# Tuning a nanobody against a bacterial KTSC domain

Target, a bacterial KTSC domain-containing protein: MHGLDSLSLAAAGYDAREKELTLAFRHGGIYRYFGVPRRAYRALMRAESKGQFFTGQIRGHYRFEKLDSP

Starting nanobody: QVQLVESGGGLVQAGGSLRLSCAVSGRTLSKAFIGWFRQAPGKEREFVAGIRWSSGSTYVADSAKGRFTISRDNAKNSVYLQMDSLKPEDTALYYCAALVRNWDDFEFHPILFSYWGQGTQVTVSS

Predicted structure:
């Protein structure tokens, strides 16, 4: 997969065992979201607008922390 | 902490071969993905090839398929990029990078890699 929505997301990584989604934002840093089921990760990667999907389905729906580095 | 040291770059004529090495030291490699990226002047760093240490699974960018081979040596904690049939467009600074996460799926984008070597220059003359 290449390129998330150019608005905000640069790249994503997913750990299915821990249900952790890491999102790197082009202009905002790197965040780890907890308790994210694989289906939500897959939906994000398939979304026509990954930025809109993040805003509507991920942001505010999962506990998270900001990372200094991936 | 992970440290990466590249070697093996140099000047070679088109059609030639080079083997790059990346010596990895620090914490255990069992969860690591080691990737080679390259950056030509005025261009962004791009993924070339990578290897998941635990499984030995390899990944090669379309631009390098059939020409470049990535491998590992567990005893030496090293990763190698064998580059054959080199072209002038392969000229770039080549970086070894490590992602030390147990991710099942991720994009081969530089922003996700936490550790980087200094780079080794590869120059392919026509």
């Amino acid at each position: 997969m290449h390129g998330l929505d150019s608005l905000s997301l640069a790249a994503a990584g997913y750990d299915a065992r821990e249900k952790e989604l890491t999102l790197a934002f082009r202009h905002g840093g790197i965040y780890r979201y907890f308790g994210v089921p694989r289906r939500a990760y897959r939906a994000l990667m398939r979304a026509e607008s990954k930025g809109q999907f993040f805003t509507g389905q991920i942001r505010g729906h999962y506990r998270f922390e900001k990372l200094d580095s991936p | 902490q992970v440290q990466l040291v590249e070697s093996g770059g140099g000047l070679v004529q088109a059609g030639g071969s080079l083997r790059l090495s990346c010596a990895v030291s620090g914490r255990t490699l069992s969860k690591a993905f080691i990737g080679w990226f390259r950056q030509a002047p005025g261009k962004e760093r791009e993924f070339v090839a990578g290897i998941r240490w635990s499984s030995g699974s390899t990944y090669v960018a379309d631009s390098a398929k059939g020409r470049f081979t990535i491998s590992r040596d567990n005893a030496k904690n090293s990763v190698y990029l064998q580059m054959d049939s080199l072209k002038p467009e392969d000229t770039a600074l080549y970086y070894c990078a490590a992602l030390v996460r147990n991710w099942d799926d991720f994009e081969f984008h530089p922003i996700l890699f936490s550790y980087w070597g200094q780079g080794t220059q590869v120059t392919v003359s026509s």

The nanobody meets the target through its third binding loop, CDR3. Binder D104, D105 and E107 form backbone hydrogen bonds with a target strand at Y14 and A12. Binder W103, H109, I111 and L112 cover neighbouring strand residues, including the small A10, A11, G13 and A24, while R101 reaches target P70.

Numbering is sequential along each chain, not by an antibody scheme, so residues above 100 always belong to the binder. Every structure and binding outcome here is computed rather than measured. Each variant makes one swap in the running best, initially the starting nanobody.

## 1. W103R

W103R sharply lowers predicted binding. The tryptophan lies across target G13, Y14, D15 and T22, whereas the arginine variant has no reliable pose. A flexible, charged chain is probably a poor replacement for a flat ring on this patch.

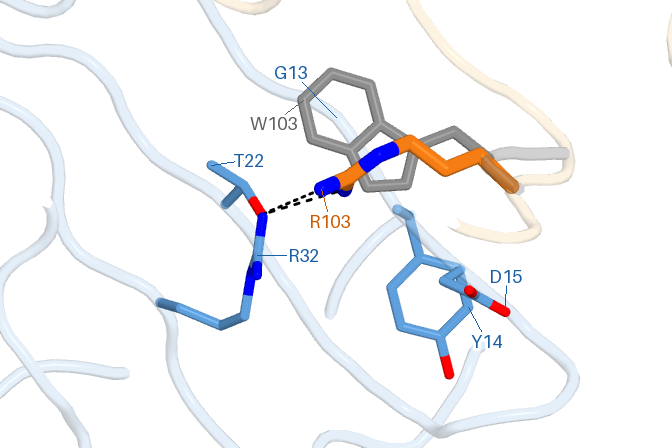
W103R near target G13, Y14, D15 and T22, with the old side chain gray, the new one orange and target residues blue. Throughout, dashed lines are the polar contacts of just the one model drawn; the text follows the consensus of the predictions, so the two can differ.

## 2. F113W

Under F113W, predicted affinity goes down. Both rings only graze target P70, so the contacts leave the loss unexplained.

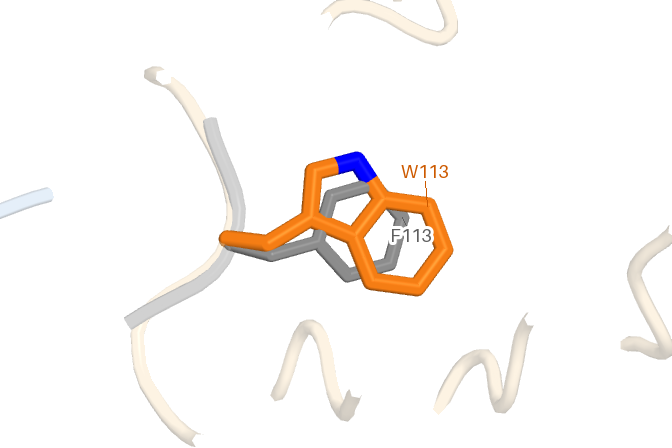
F113W, with no target residue near enough to draw.

## 3. F106M

The F106M variant is expected to bind worse. Phenylalanine brushes target A12, G13 and Y41, and methionine reaches only the first two. The rigid ring may help shape the loop in a way a flexible chain cannot.

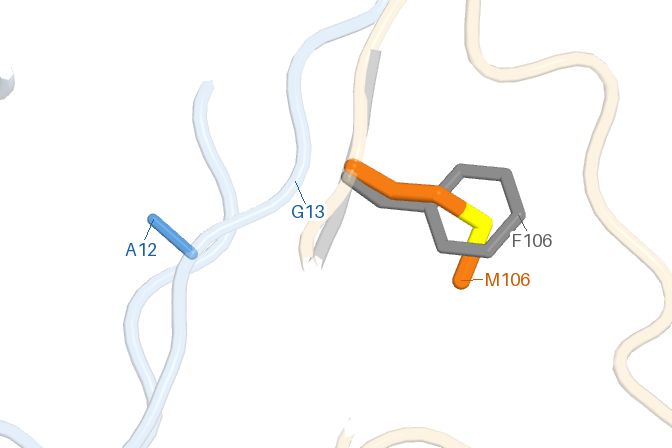
F106M beside target A12 and G13.

## 4. L112Y

In the L112Y variant, the modelled interaction is much weaker. Leucine rests on target A11, but with tyrosine no dependable pose emerges. The larger ring and its hydroxyl may not fit against this small nonpolar residue.

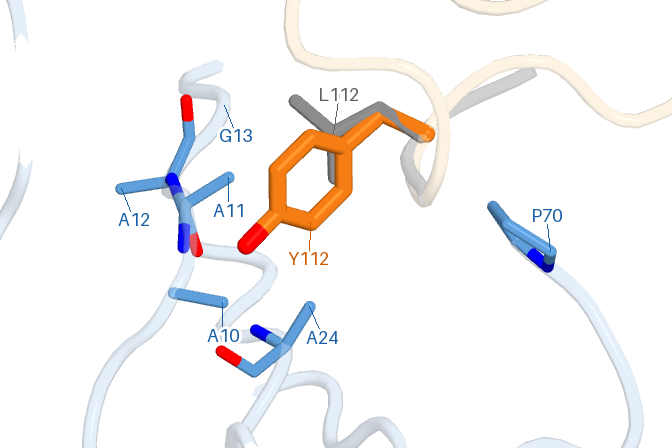
L112Y laid onto the earlier pose, near target A10, A11, A12 and A24.

## 5. E107Y

E107Y weakens predicted binding. Tyrosine keeps the packing on target A11 and the backbone pairing with A12, but loses glutamate's additional hydrogen bond to the A12 backbone. Binder D104 also stops packing on target A16. Glutamate's carboxylate probably helps secure the loop along the strand.

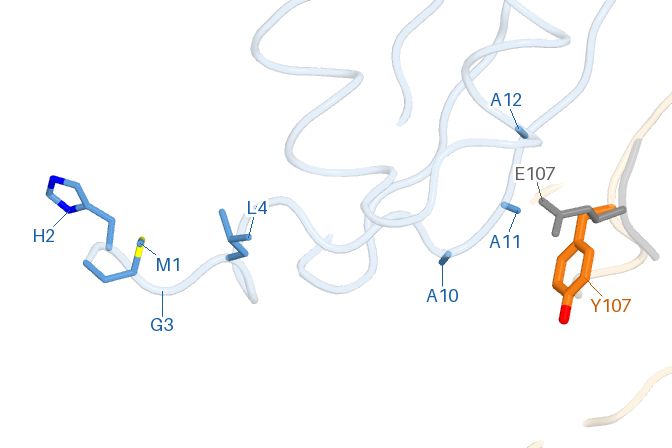
E107Y beside target A10, A11, A12 and residues M1 to L4.

## 6. N102L

With N102L, computed binding goes down. Either side chain makes only glancing contact with target D15. The contacts show no cause, though a polar residue may be more comfortable beside this charged group.

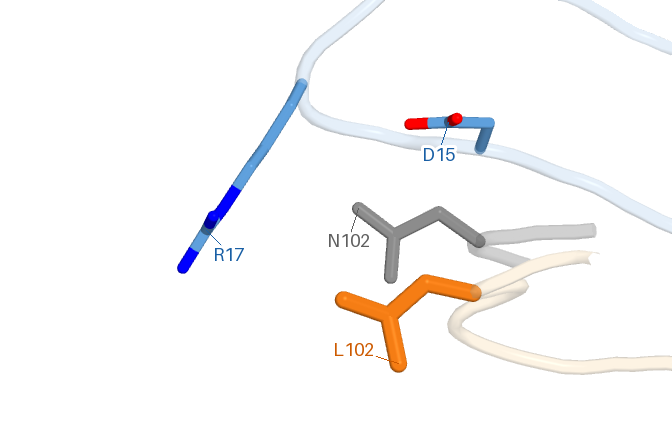
N102L near target D15 and R17.

## 7. D104F

Under D104F, modelled affinity falls. Aspartate sits near the like charge of target D15, but it also pairs with the Y14 backbone, and both hydrogen-bonds to and packs on A16. Phenylalanine merely skims A12 and Y14. Binder W103 loses its packing on Y14 and D15, and D105 its packing on Y41, suggesting that the bulky ring displaces this stretch of loop.

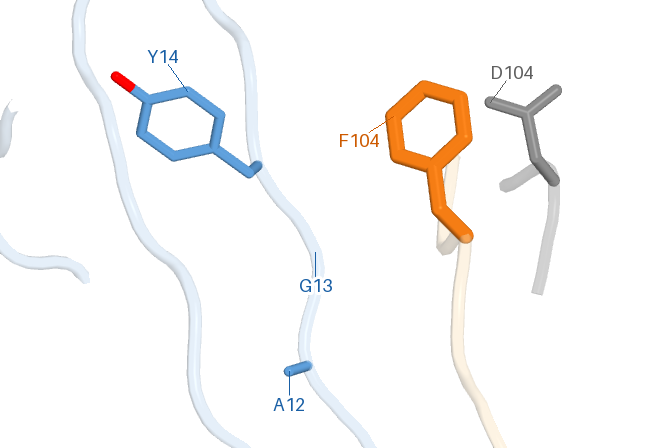
D104F near target A12, G13 and Y14, with the old binder laid onto the new pose.

## 8. L112S

The L112S variant is predicted to bind far worse, and its placement on the target is uncertain. Serine is too short and polar to offer target A11 much packing surface. Since tyrosine also fares badly, both size and nonpolar character probably matter.

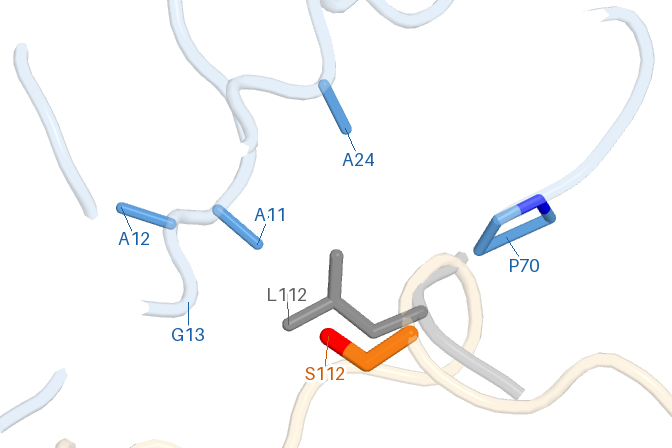
L112S laid onto the earlier pose, near target A11, A12 and A24.

## 9. I111M

In the I111M variant, the predicted interaction is strengthened. Isoleucine packs on target A24, and methionine keeps that contact while adding F25. Its longer, unbranched chain seems to reach farther along the strand while remaining nonpolar. This variant becomes the running best.

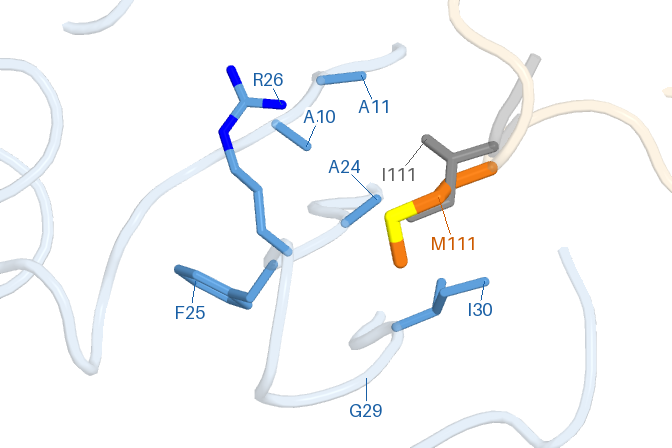
I111M beside target A24, F25 and R26.

## 10. L112K

L112K greatly weakens computed binding. Leucine's packing on target A11 gives way to a model with no trustworthy pose. Lysine would put a charge near a nonpolar surface, and like tyrosine and serine it lacks leucine's compact, branched shape.

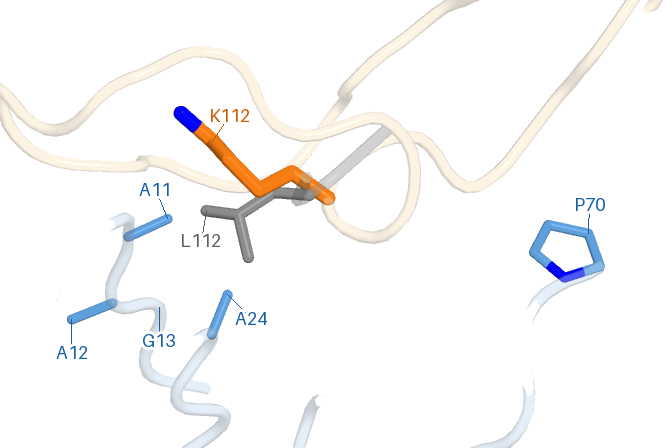
L112K near target A11, A12, G13 and A24.

## 11. W103F

With W103F, predicted binding rises sharply. Phenylalanine keeps tryptophan's packing on target G13, Y14 and T22 but no longer presses on D15, and binder R101 regains packing on target P70. Glycine has no side chain, so a ring can lie close to the backbone here, and the smaller ring probably fits better. The running best now carries I111M and W103F.

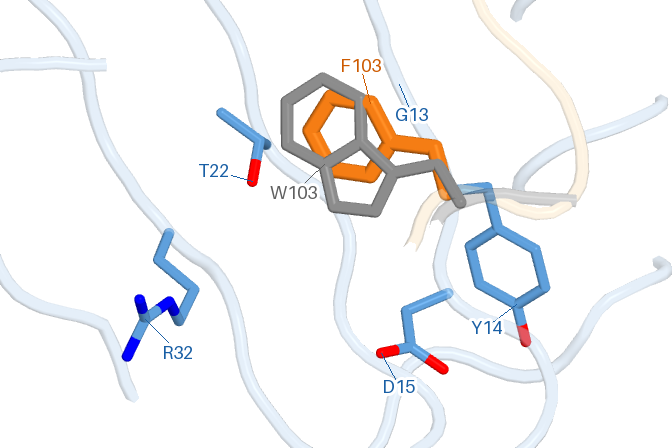
W103F beside target G13, Y14, D15 and T22.

## 12. D105G

Under D105G, expected affinity drops steeply. Glycine retains the backbone hydrogen bond with target Y14 but loses both the hydrogen bond to Y41 and the packing against it. Aspartate appears to anchor the loop to this helix residue, and glycine may also make the loop more flexible.

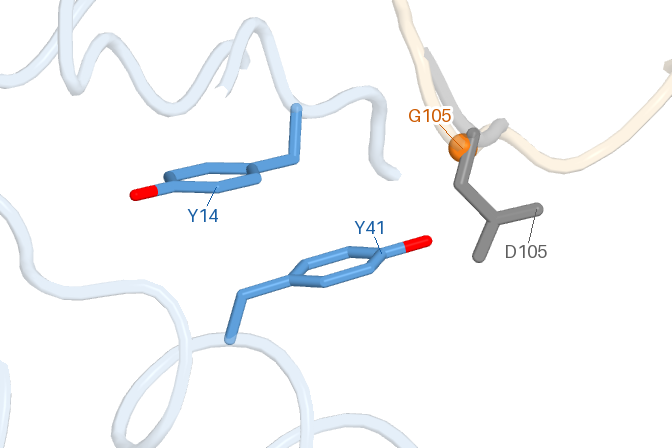
D105G near target Y14 and Y41.

## 13. F106W

The F106W variant is modelled as binding far worse. Tryptophan makes the same light contacts with target A12, G13 and Y41, but its neighbours change. Binder R101 trades packing on target P70 for R32, and E107 leaves A11. A new hydrogen bond from D105 to the Y41 backbone and the separation of D104 from D15 do not compensate. The larger ring may distort the loop.

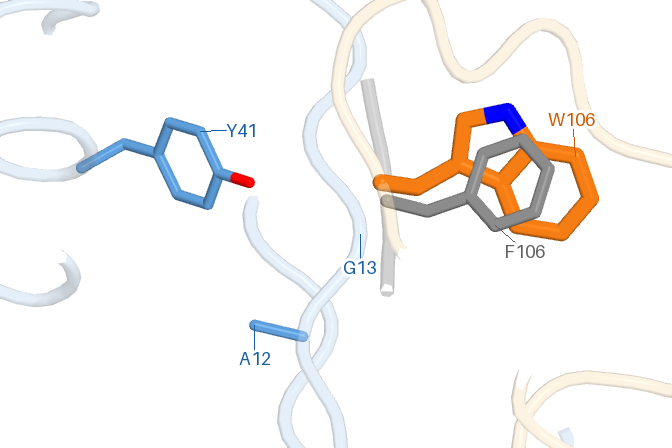
F106W beside target A12, G13 and Y41.

## 14. D104L

In the D104L variant, the computed interaction is greatly weakened. In the running best, aspartate forms a salt bridge with target R38. Leucine keeps the Y14 backbone bond and A16 packing, but can only rest against R38. Binder R101 and E107 lose packing on target P70 and M45 respectively, while F103 gains it on D15. With phenylalanine also unfavorable, aspartate's polar interactions seem to outweigh any repulsion from D15.

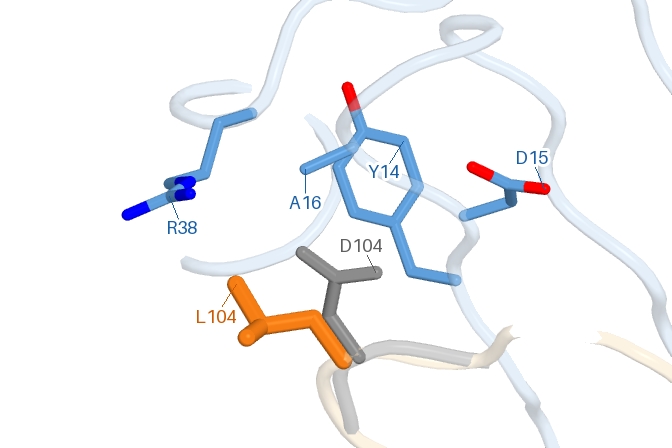
D104L near target Y14, D15, A16 and R38.

## 15. R101M

R101M has little effect on predicted binding. Arginine hydrogen-bonds to the backbone of target S69 and P70 and packs on P70, but lies near the positive R32. Methionine gives up the bonds, removes the like charge and packs on T22 and P70. These changes may roughly cancel, and the running best keeps arginine.

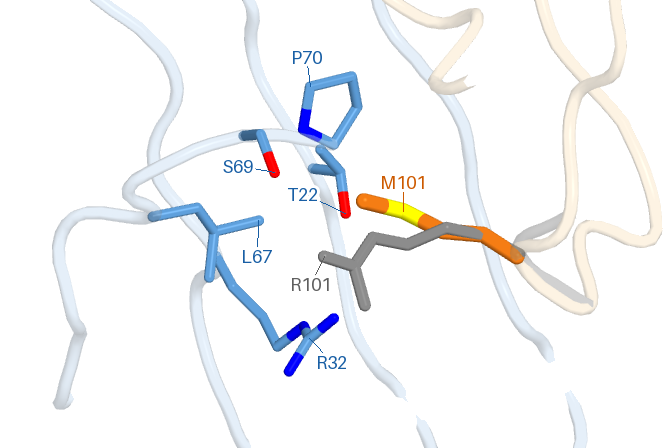
R101M among target T22, R32, S69 and P70.

## 16. S114R

With S114R, modelled binding goes up. Serine hydrogen-bonds to the backbone of target P70, whereas arginine packs on both S69 and P70. Its long chain probably helps by covering more of the target's tail. S114R joins I111M and W103F in the running best.

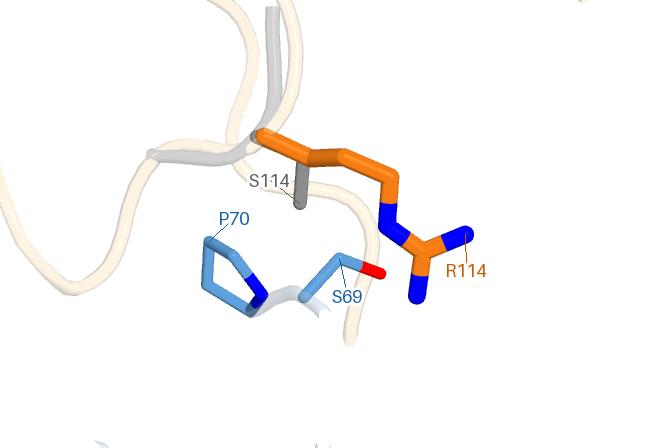
S114R beside target S69 and P70.

## 17. F106L

Under F106L, predicted affinity goes down markedly. Phenylalanine's light touches on target A12, G13 and Y41 disappear, leaving leucine without a consistent contact. Binder R101 loses its hold on target S69 and P70 and packs on R32 instead. Together with methionine and tryptophan, this suggests that the loop depends on phenylalanine's particular shape.

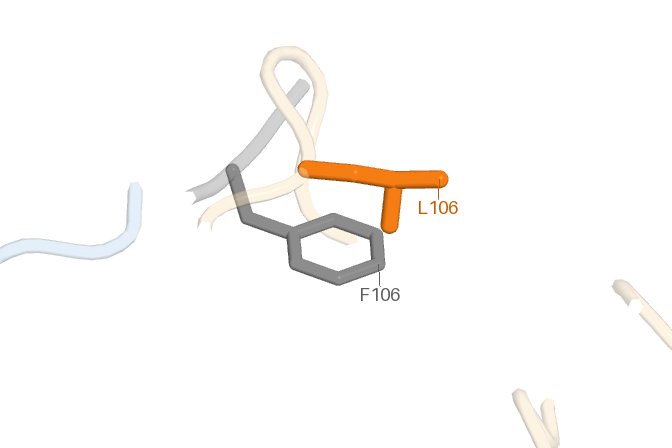
F106L with the old binder laid onto the new pose and no target residue near enough to draw.

## 18. N102D

The N102D variant is expected to bind about as well. Asparagine only brushes target D15, and aspartate puts a like charge nearby at no apparent cost. Given the loss with leucine, being small and polar may matter more here than charge. Asparagine stays.

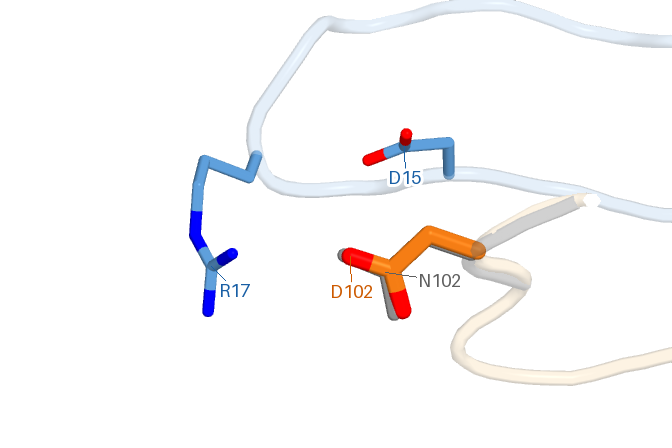
N102D near target D15 and R17.

## 19. F113L

In the F113L variant, the predicted interaction is much weaker. Both side chains just skim target P70, yet binder R101 loses its S69 hydrogen bond and P70 packing, and F103 its packing on target Y14. Since tryptophan is also worse, phenylalanine may be the right size to brace CDR3.

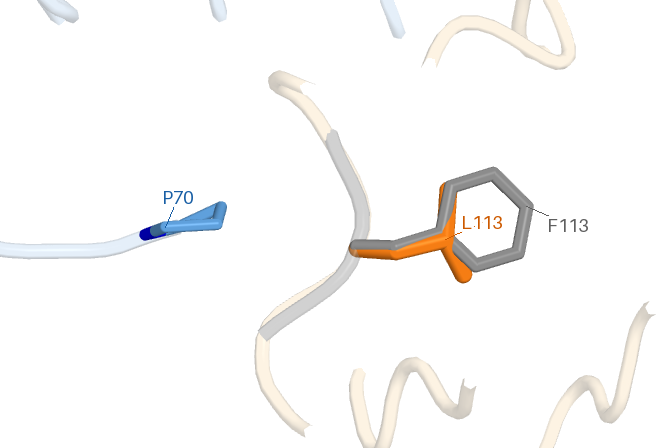
F113L near target P70.

## What this target wants from a binder

The best design carries I111M, W103F and S114R. It has a confidently modelled interface and is predicted to bind far better than the starting nanobody.

Final sequence: QVQLVESGGGLVQAGGSLRLSCAVSGRTLSKAFIGWFRQAPGKEREFVAGIRWSSGSTYVADSAKGRFTISRDNAKNSVYLQMDSLKPEDTALYYCAALVRNFDDFEFHPMLFRYWGQGTQVTVSS

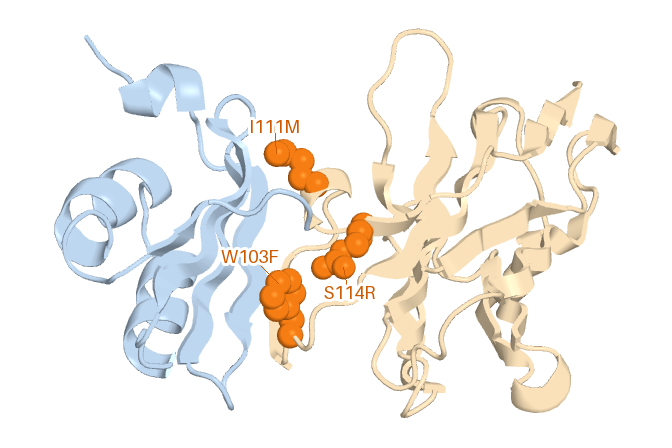
The final complex, with the target pale blue, the binder pale orange and the changed side chains as orange spheres.

The predictions favor a loop that pairs with the target's backbone at A12 and Y14, held by acidic residues: D104 at A16, D105 at Y41 and E107 at A12. Around these, they favor well-fitted nonpolar side chains: phenylalanine at 103 over target G13, Y14 and T22, leucine at 112 on A11, and methionine at 111, which in the final model spans A24 to R26. Binder H109 packs on A10 and A11 but is untested. At the target's tail, the long arginine at 114 is preferred to serine, while 101 accepts arginine or methionine. Position 102 suits a small polar residue.

The predictions argue against a charged chain at 103, bulky or polar replacements at 112, and trading the acidic residues for rings, leucine or glycine. They also favor leaving F106 and F113 alone: both touch the target only lightly, yet every swap tried at either lowers predicted binding.